# Shaping a Minibinder Against a Response Regulator

The starting design is a 65-residue helical minibinder that lays its second helix across a DNA-binding response regulator from Alphaproteobacteria. All structures and binding effects here come from computation, not measurement.

Target sequence: MRGLICDDHPLMREALAGAMRDRWPEVALDEAGDYPSAWALAETARPDFLLVDLSMPGAEPVAGIEGLRTRAPDAPMLVVTGIQDEAVLAAVRACGVAGVYSKNAEAELLMEAIGARVPGLKACEAARLPPRQREVLGLLAEGLTNKEIARRLGISPATVKVHVARLSDWLGAVNRTDAVARAQKARII

Starting binder: SYKEAIKNLIRLYELMRKMDFKEPIPPDLAFAVALLYVKAKRKGYLTDREIRLFERSYKEWRRSQ

In silico complex, binder last:
Amino acid sequence: MRGLICDDHPLMREALAGAMRDRWPEVALDEAGDYPSAWALAETARPDFLLVDLSMPGAEPVAGIEGLRTRAPDAPMLVVTGIQDEAVLAAVRACGVAGVYSKNAEAELLMEAIGARVPGLKACEAARLPPRQREVLGLLAEGLTNKEIARRLGISPATVKVHVARLSDWLGAVNRTDAVARAQKARII
Amino acid sequence: SYKEAIKNLIRLYELMRKMDFKEPIPPDLAFAVALLYVKAKRKGYLTDREIRLFERSYKEWRRSQ
């Protein structure tokens, strides 16, 4: 999995890349400090997701984001910005970004949002789940009921219910249907 | 050492926040230090006291924004 980090501040790129590699060690990260470089990498590296600061040299924010969207039409793009101008932020949201996050907000919330909005990253985290929970996650993604999971694994339905509850919390799901959908997106590696 | 560099950067941020500087701490710097803090905490580089001090200082800075 490849990500592209776009921010013209070297310390910010290093901090974000470091936090990303700590949480998702398997991710390959490219970096850009301006829009022309970001546009080129969006085309040549074909990133699976982008983390973008709006205030970079080479373009105005909306034009810069539109340029990235054109070059990476399917990759989730998360904007991380210190800009507070609501007209600019509204125009950026209209470009089809996966989210807009303030640099004034808690950094932990950004890390959670990245994990939630980039489908392949949940799969990386799934590889570190305890073996029994990974087995339950896979069967949940197949749409099996707790009774069917229990039979398949040779454990009690009550034990499966505990595992499913823990997985639903880990997935951030609001109900079982949502948990199944999120489990399918996480895909077991 | 990388561990010591991260701890010193977090400590510098706390000192800047506690001192009444004429200019506010730039959001980019505060956010970058918070990301480094998240990494340092997960790696076990910080004592419980250091964790409590940073989290209190960062919450206070966020409220002032």
């Amino acid at each position: 999995m490849r990500g592209l980090i776009c921010d013209d501040h070297p310390l910010m790129r290093e901090a974000l890349a470091g936090a990303m590699r700590d949480r998702w060690p398997e991710v390959a990260l490219d970096e850009a400090g301006d829009y022309p470089s970001a546009w080129a990498l969006a085309e040549t590296a074909r990133p699976d997701f982008l983390l973008v600061d709006l205030s970079m040299p080479g373009a105005e924010p909306v034009a810069g984001i539109e340029g990235l969207r054109t070059r990476a039409p399917d990759a989730p793009m998360l904007v991380v910005t210190g800009i507070q101008d609501e007209a600019v932020l509204a125009a950026v949201r209209a470009c089809g970004v996966a989210g807009v996050y303030s640099k004034n907000a808690e950094a932990e919330l950004l890390m959670e949002a990245i994990g939630a909005r980039v489908p392949g990253l949940k799969a990386c985290e799934a590889a570190r789940l305890p073996p029994r929970q990974r087995e339950v996650l896979g069967l949940l993604a197949e749409g099996l009921t707790n009774k069917e999971i229990a039979r398949r694994l040779g454990i009690s339905p009550a034990t499966v219910k505990v595992h499913v509850a823990r997985l639903s919390d880990w997935l951030g799901a609001v109900n079982r249907t949502d948990a199944v959908a999120r489990a399918q997106k996480a895909r077991i590696i | 050492s990388y561990k010591e560099a991260i701890k010193n950067l977090i400590r510098l941020y706390e000192l800047m926040r506690k001192m009444d500087f004429k200019e506010p701490i730039p959001p980019d710097l505060a956010f970058a230090v918070a990301l480094l803090y998240v990494k340092a905490k997960r790696k076990g580089y910080l004592t419980d006291r250091e964790i409590r001090l940073f989290e209190r200082s960062y919450k206070e800075w966020r409220r002032s924004q």

Along that helix, binder residues Phe31, Ala32, Leu35 and Leu36 cover a nonpolar patch that includes the target's Leu11, Met12, Ala15 and Ala107. Salt bridges flank the patch: binder Asp28 pairs with target Lys103, and binder Arg42 and Lys43 with target Asp22. The third helix reaches the target's Asn104 through Glu106.

Each variant is compared with its parent, the best design up to that point. Mutations always refer to the binder.

## The nonpolar patch and its rim

The binder bearing D28S is predicted to engage the target less tightly than the parent does. Serine is too short and uncharged to replace Asp28's salt bridge with target Lys103, and no reliable bound arrangement emerges. That charge pair probably helps position the helix.

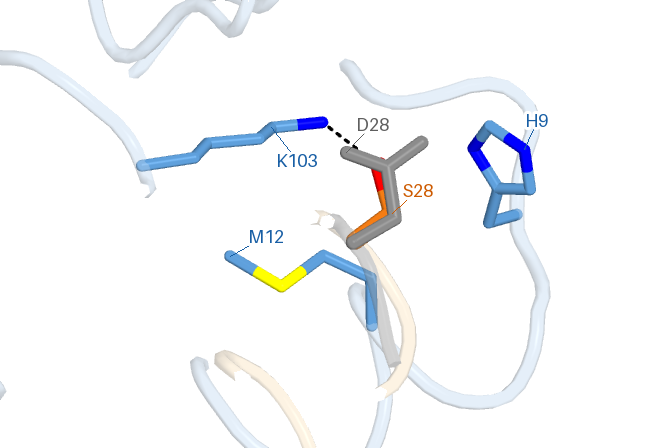
D28S beside target His9, Met12 and Lys103, with the old side chain gray, the new one orange and target residues blue. The close-ups each come from a single predicted structure, whose polar contacts are dashed; the text follows the consensus of the predictions, so the two can differ.

With L35Y, predicted binding goes down. Leu35 sits against target Ala15, Leu16 and Ala107, whereas the tyrosine variant has no dependable placement. A rigid ring with a polar tip may fit poorly into this nonpolar space.

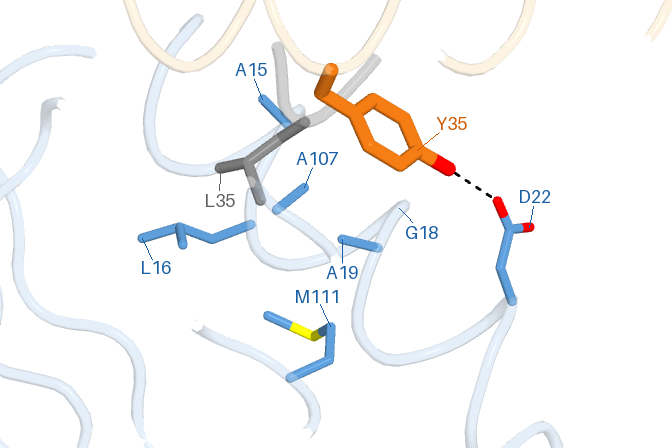
L35Y with target Ala15, Leu16, Ala19, Ala107 and Met111.

For the F31M variant, we'd expect binding to be stronger than the parent's. Methionine gives up phenylalanine's contact with target Val80 but keeps Met12, Lys103, Ala107 and Leu110. Binder Leu35 now also reaches target Met12 and Ala19, suggesting that the flexible side chain lets the helix settle more snugly, although binder Asp28 comes near the like-charged target Asp7. F31M is carried forward.

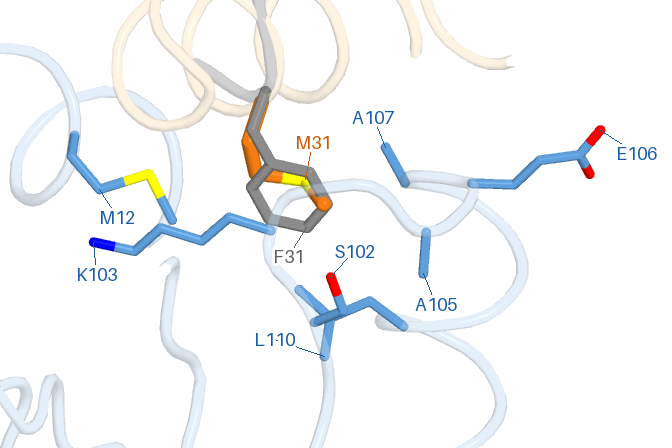
F31M among target Met12, Lys103, Ala107 and Leu110.

## The ends of the second helix and its neighbors

One would expect the P27K variant to bind more weakly than the parent. Pro27 rests on target Lys103, while lysine lies against Asn104 instead, and binder Trp61 loses its own contact with Asn104. Proline's compact, uncharged ring may be the better neighbor for a positive residue.

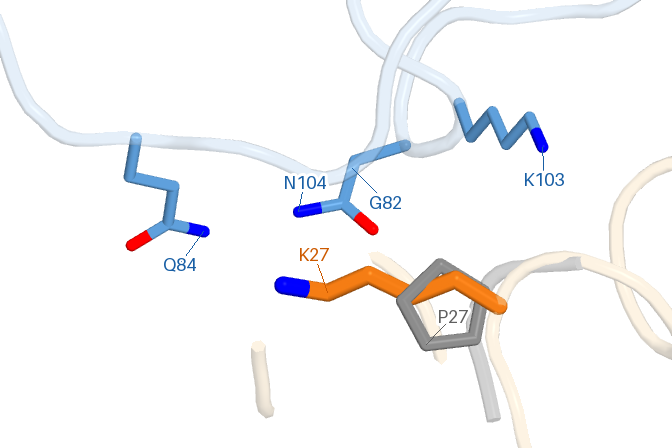
P27K near target Gly82, Lys103 and Asn104.

The binder bearing P27K and K43D is predicted to engage the target far less tightly. Lys43 formed a salt bridge with target Asp22, and aspartate would repel that partner. Since P27K alone keeps a defined complex and this pair does not, the charge reversal probably adds to the damage.

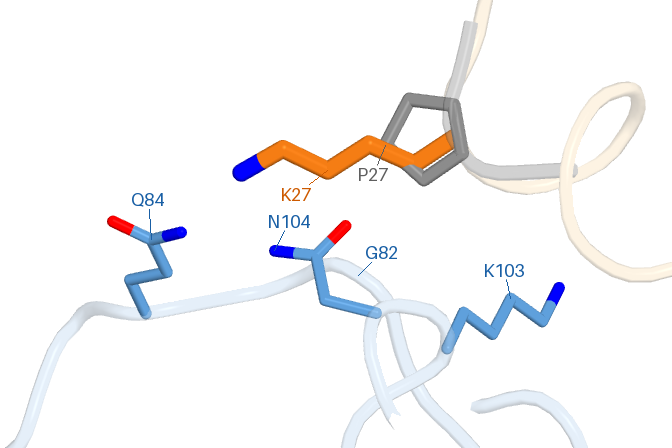
P27K, from the variant with K43D, near target Gly82, Lys103 and Asn104.

With L9F and R42Y together, modelled binding drops sharply. Leu9, in the first helix, only grazes target Leu11, while Arg42 supplies a salt bridge to Asp22 that tyrosine cannot. The complex becomes uncertain, plausibly through that lost charge, though this pair cannot separate the two effects.

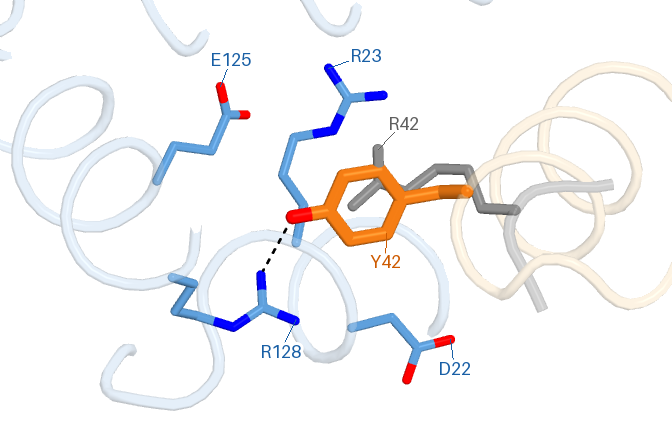
R42Y near target Asp22 and Arg23.

For the variant with M31F and A34F, we'd expect much weaker binding. It returns phenylalanine to the patch and adds another where Ala34 just brushes target Ala107, and it has no convincing fit. The starting design accommodates Phe31, so crowding by Phe34 is the likelier cause of that uncertainty.

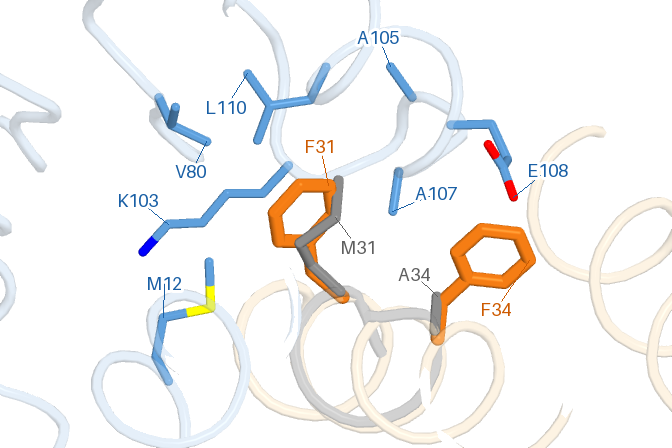
M31F and A34F with target Met12, Lys103, Ala107 and Leu110.

One would expect the variant with K39E and K41Y to bind far more weakly. Lys39 lies against target Gly18 and Asp22, and Lys41 skims Glu108. Both mutations remove positive charge near acidic residues, and Glu39 may actively repel Asp22. The binder's position is unresolved, and neither mutation can be singled out.

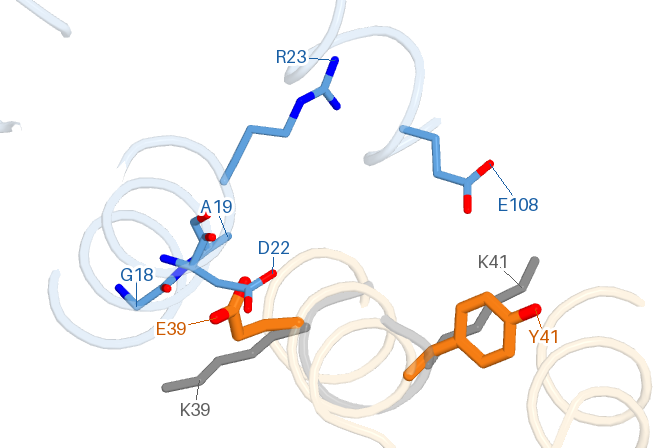
K39E and K41Y, overlaid on the parent's pose, near target Gly18, Asp22 and Glu108.

The binder bearing L9F alone is predicted to engage the target less tightly. Phenylalanine loses leucine's faint touch on target Leu11, and binder Arg42 gains a contact with target Arg23, changes that hardly explain the decline. The complex stays defined, however, suggesting that R42Y contributed to the larger loss in the earlier pair.

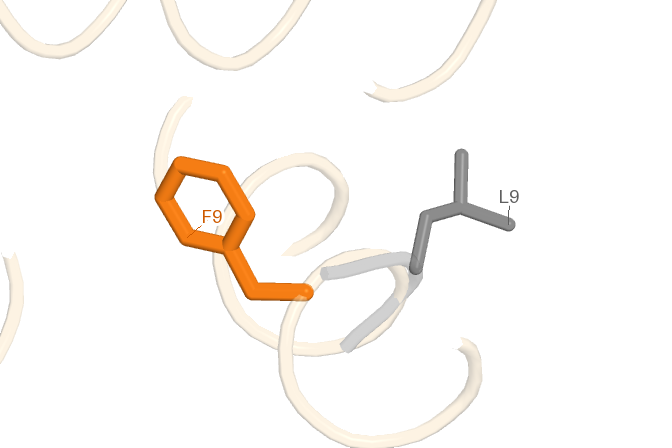
L9F, with the parent overlaid on the new pose and no target residue close enough to draw.

## Along the second helix

With L35E and K41R, predicted binding falls steeply. Arginine preserves the charge near target Glu108, but glutamate puts a charge where Leu35 nestles among target Met12, Ala15, Leu16, Ala19, Ala107 and Met111. No trustworthy complex results. Burying that charge is the more plausible cost, although the mutations are not tested separately.

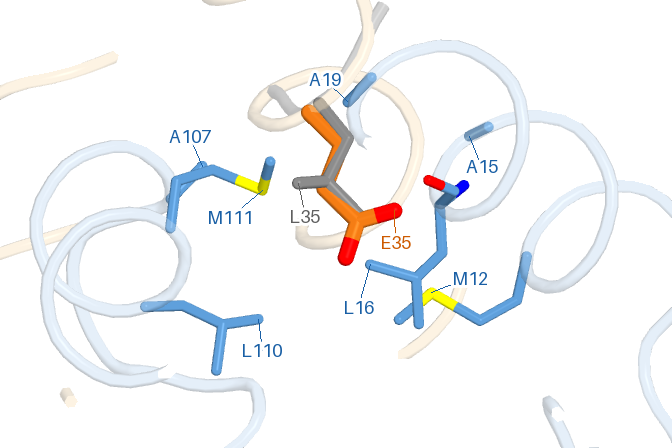
L35E, overlaid on the parent's pose, among target Met12, Ala15, Leu16, Ala19, Ala107 and Met111.

For the variant with V38N and A40Y, we'd expect binding to be much stronger than the parent's. Val38 lay against target Ala107 and Glu108, which asparagine touches only lightly, and position 40 makes no lasting target contact before or after.

Elsewhere, binder Pro27 gains target Gly82, and binder Asp28 gains Met12 while approaching the like-charged Asp53. In the third helix, Tyr58 loses its hydrogen bond to the target's Ala105 backbone, and Trp61 and Arg62 stop packing against Asn104 and Glu106. The binder may be seating itself differently, but the contacts do not clearly explain the gain or assign it to either mutation. Both join Met31 in the new parent.

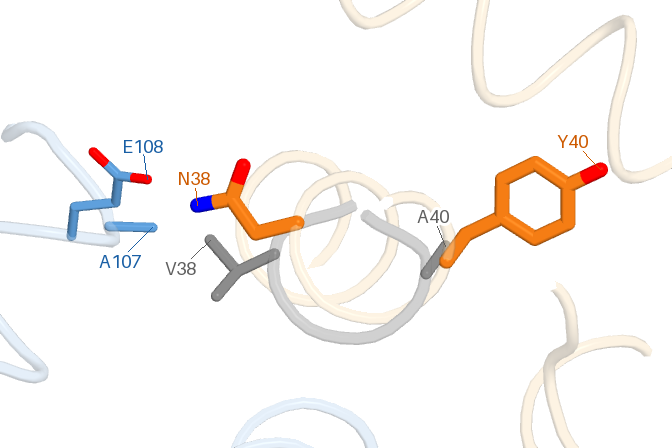
V38N and A40Y, with target Ala107 and Glu108.

## Around target Leu11 and Glu14

One would expect the variant with R49N and F54P to bind far more weakly than this parent. In the third helix, Arg49 forms a salt bridge with target Glu14 and Phe54 covers Leu11. Asparagine removes the charge, while proline removes the aromatic ring and may distort the helix. Either could explain why no clear bound arrangement remains.

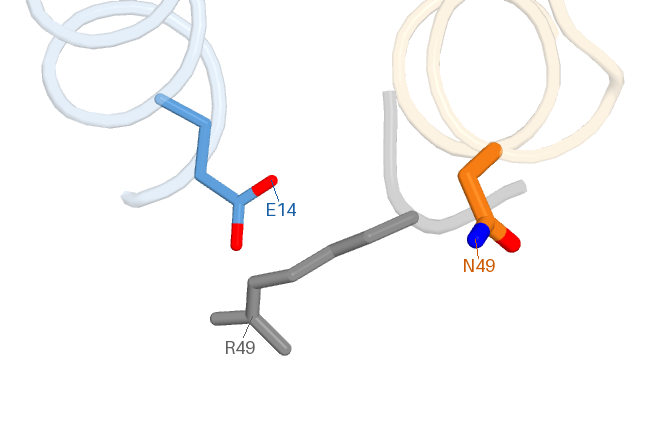
R49N near target Glu14.

The binder bearing A32L is predicted to engage the target much less tightly. Ala32 fits against target Leu11 and Met12, but the larger leucine only grazes Met12 and Ala15. Binder Asp28 also stops packing on target Lys103, and Leu35 loses Met111, as though the extra bulk props the helix away.

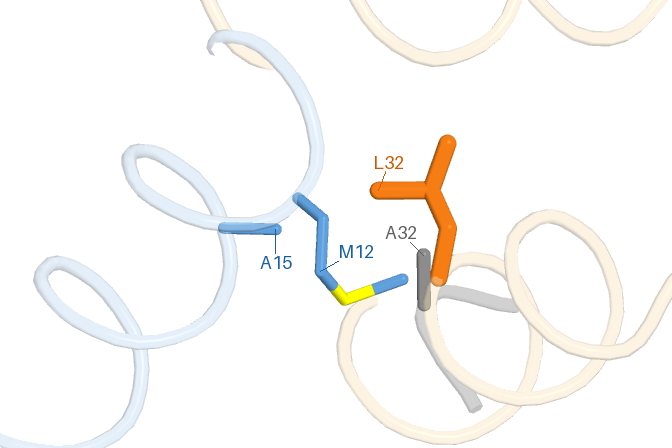
A32L, with the parent overlaid on the new pose, beside target Met12 and Ala15.

With L36F and E50A, modelled binding goes down a long way. Phenylalanine extends Leu36's contact with target Ala15 to Leu11 and Glu14, while alanine loses Glu50's light touches on Leu11, Glu14 and Gly18. Meanwhile, binder Pro27, Asp28 and Lys43 lose their packing on target Gly82, Met12 and Asp22, respectively. Local gains may come at the expense of the overall fit, but either mutation could be responsible.

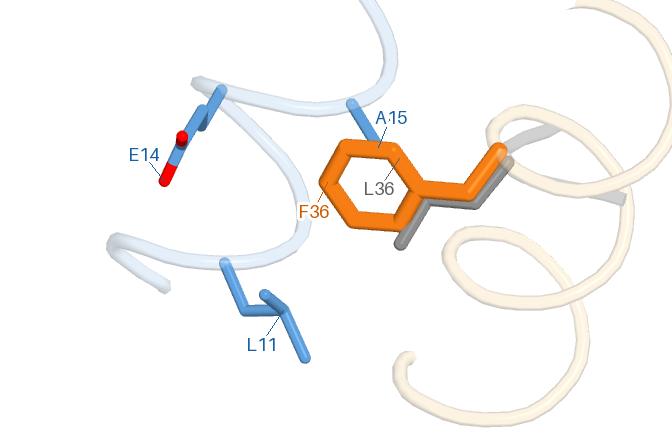
L36F beside target Leu11, Glu14 and Ala15.

## The edge by target Ala107 and Glu108

For the N38A variant, we'd expect binding to be much weaker. Alanine loses asparagine's slight contacts with target Ala107 and Glu108, and the binder shifts. Its Pro27 leaves target Gly82 and gains Asn104, Asp28 loses Met12, and Arg49 stops packing on Glu14, which now pairs with binder Arg11. Asn38 therefore seems to help set the binder's position, though this does not reveal what Tyr40 contributes.

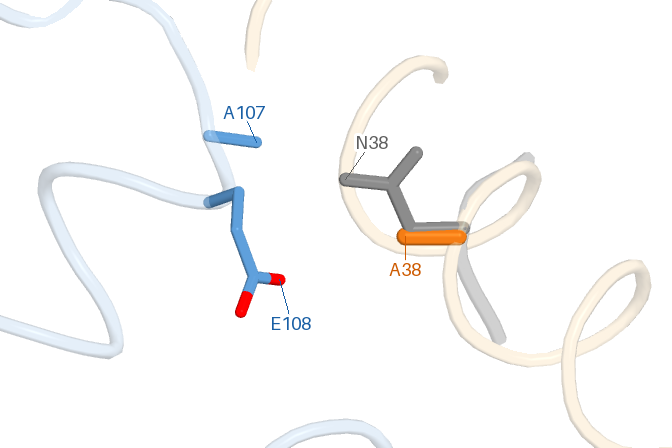
N38A beside target Ala107 and Glu108.

## What the target wants

The best design carries F31M, V38N and A40Y. It has a confidently modelled interface and is predicted to bind far better than the starting design.

Final binder: SYKEAIKNLIRLYELMRKMDFKEPIPPDLAMAVALLYNKYKRKGYLTDREIRLFERSYKEWRRSQ

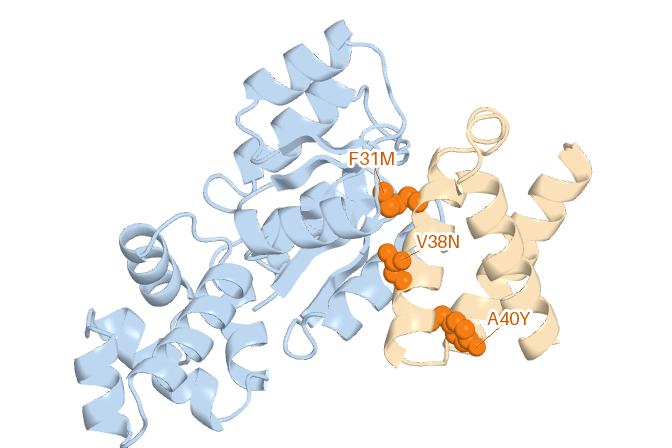
The final complex, with the target pale blue, the binder pale orange and the side chains that differ from the start as orange spheres.

The predictions favor a closely fitted nonpolar center on the binder: flexible Met31 against target Met12 and Leu110, small Ala32 against Leu11 and Met12, and aliphatic Leu35 between Leu16 and Ala107. Binder Leu36 covers target Ala15, while Leu53 and Phe54 rest on Leu11.

At the rim, they favor binder Pro27 and acidic Asp28 by target Lys103, positive side chains at 39, 42 and 43 facing Asp22, and Arg49 facing Glu14, although the evidence for those positive residues comes from paired mutations. Asn38 is preferred over alanine and is best kept together with Tyr40.

The predictions argue against extra bulk at binder positions 9, 32 and probably 34, tyrosine or a likely buried charge at 35, lysine at 27, and acidic side chains facing target Asp22.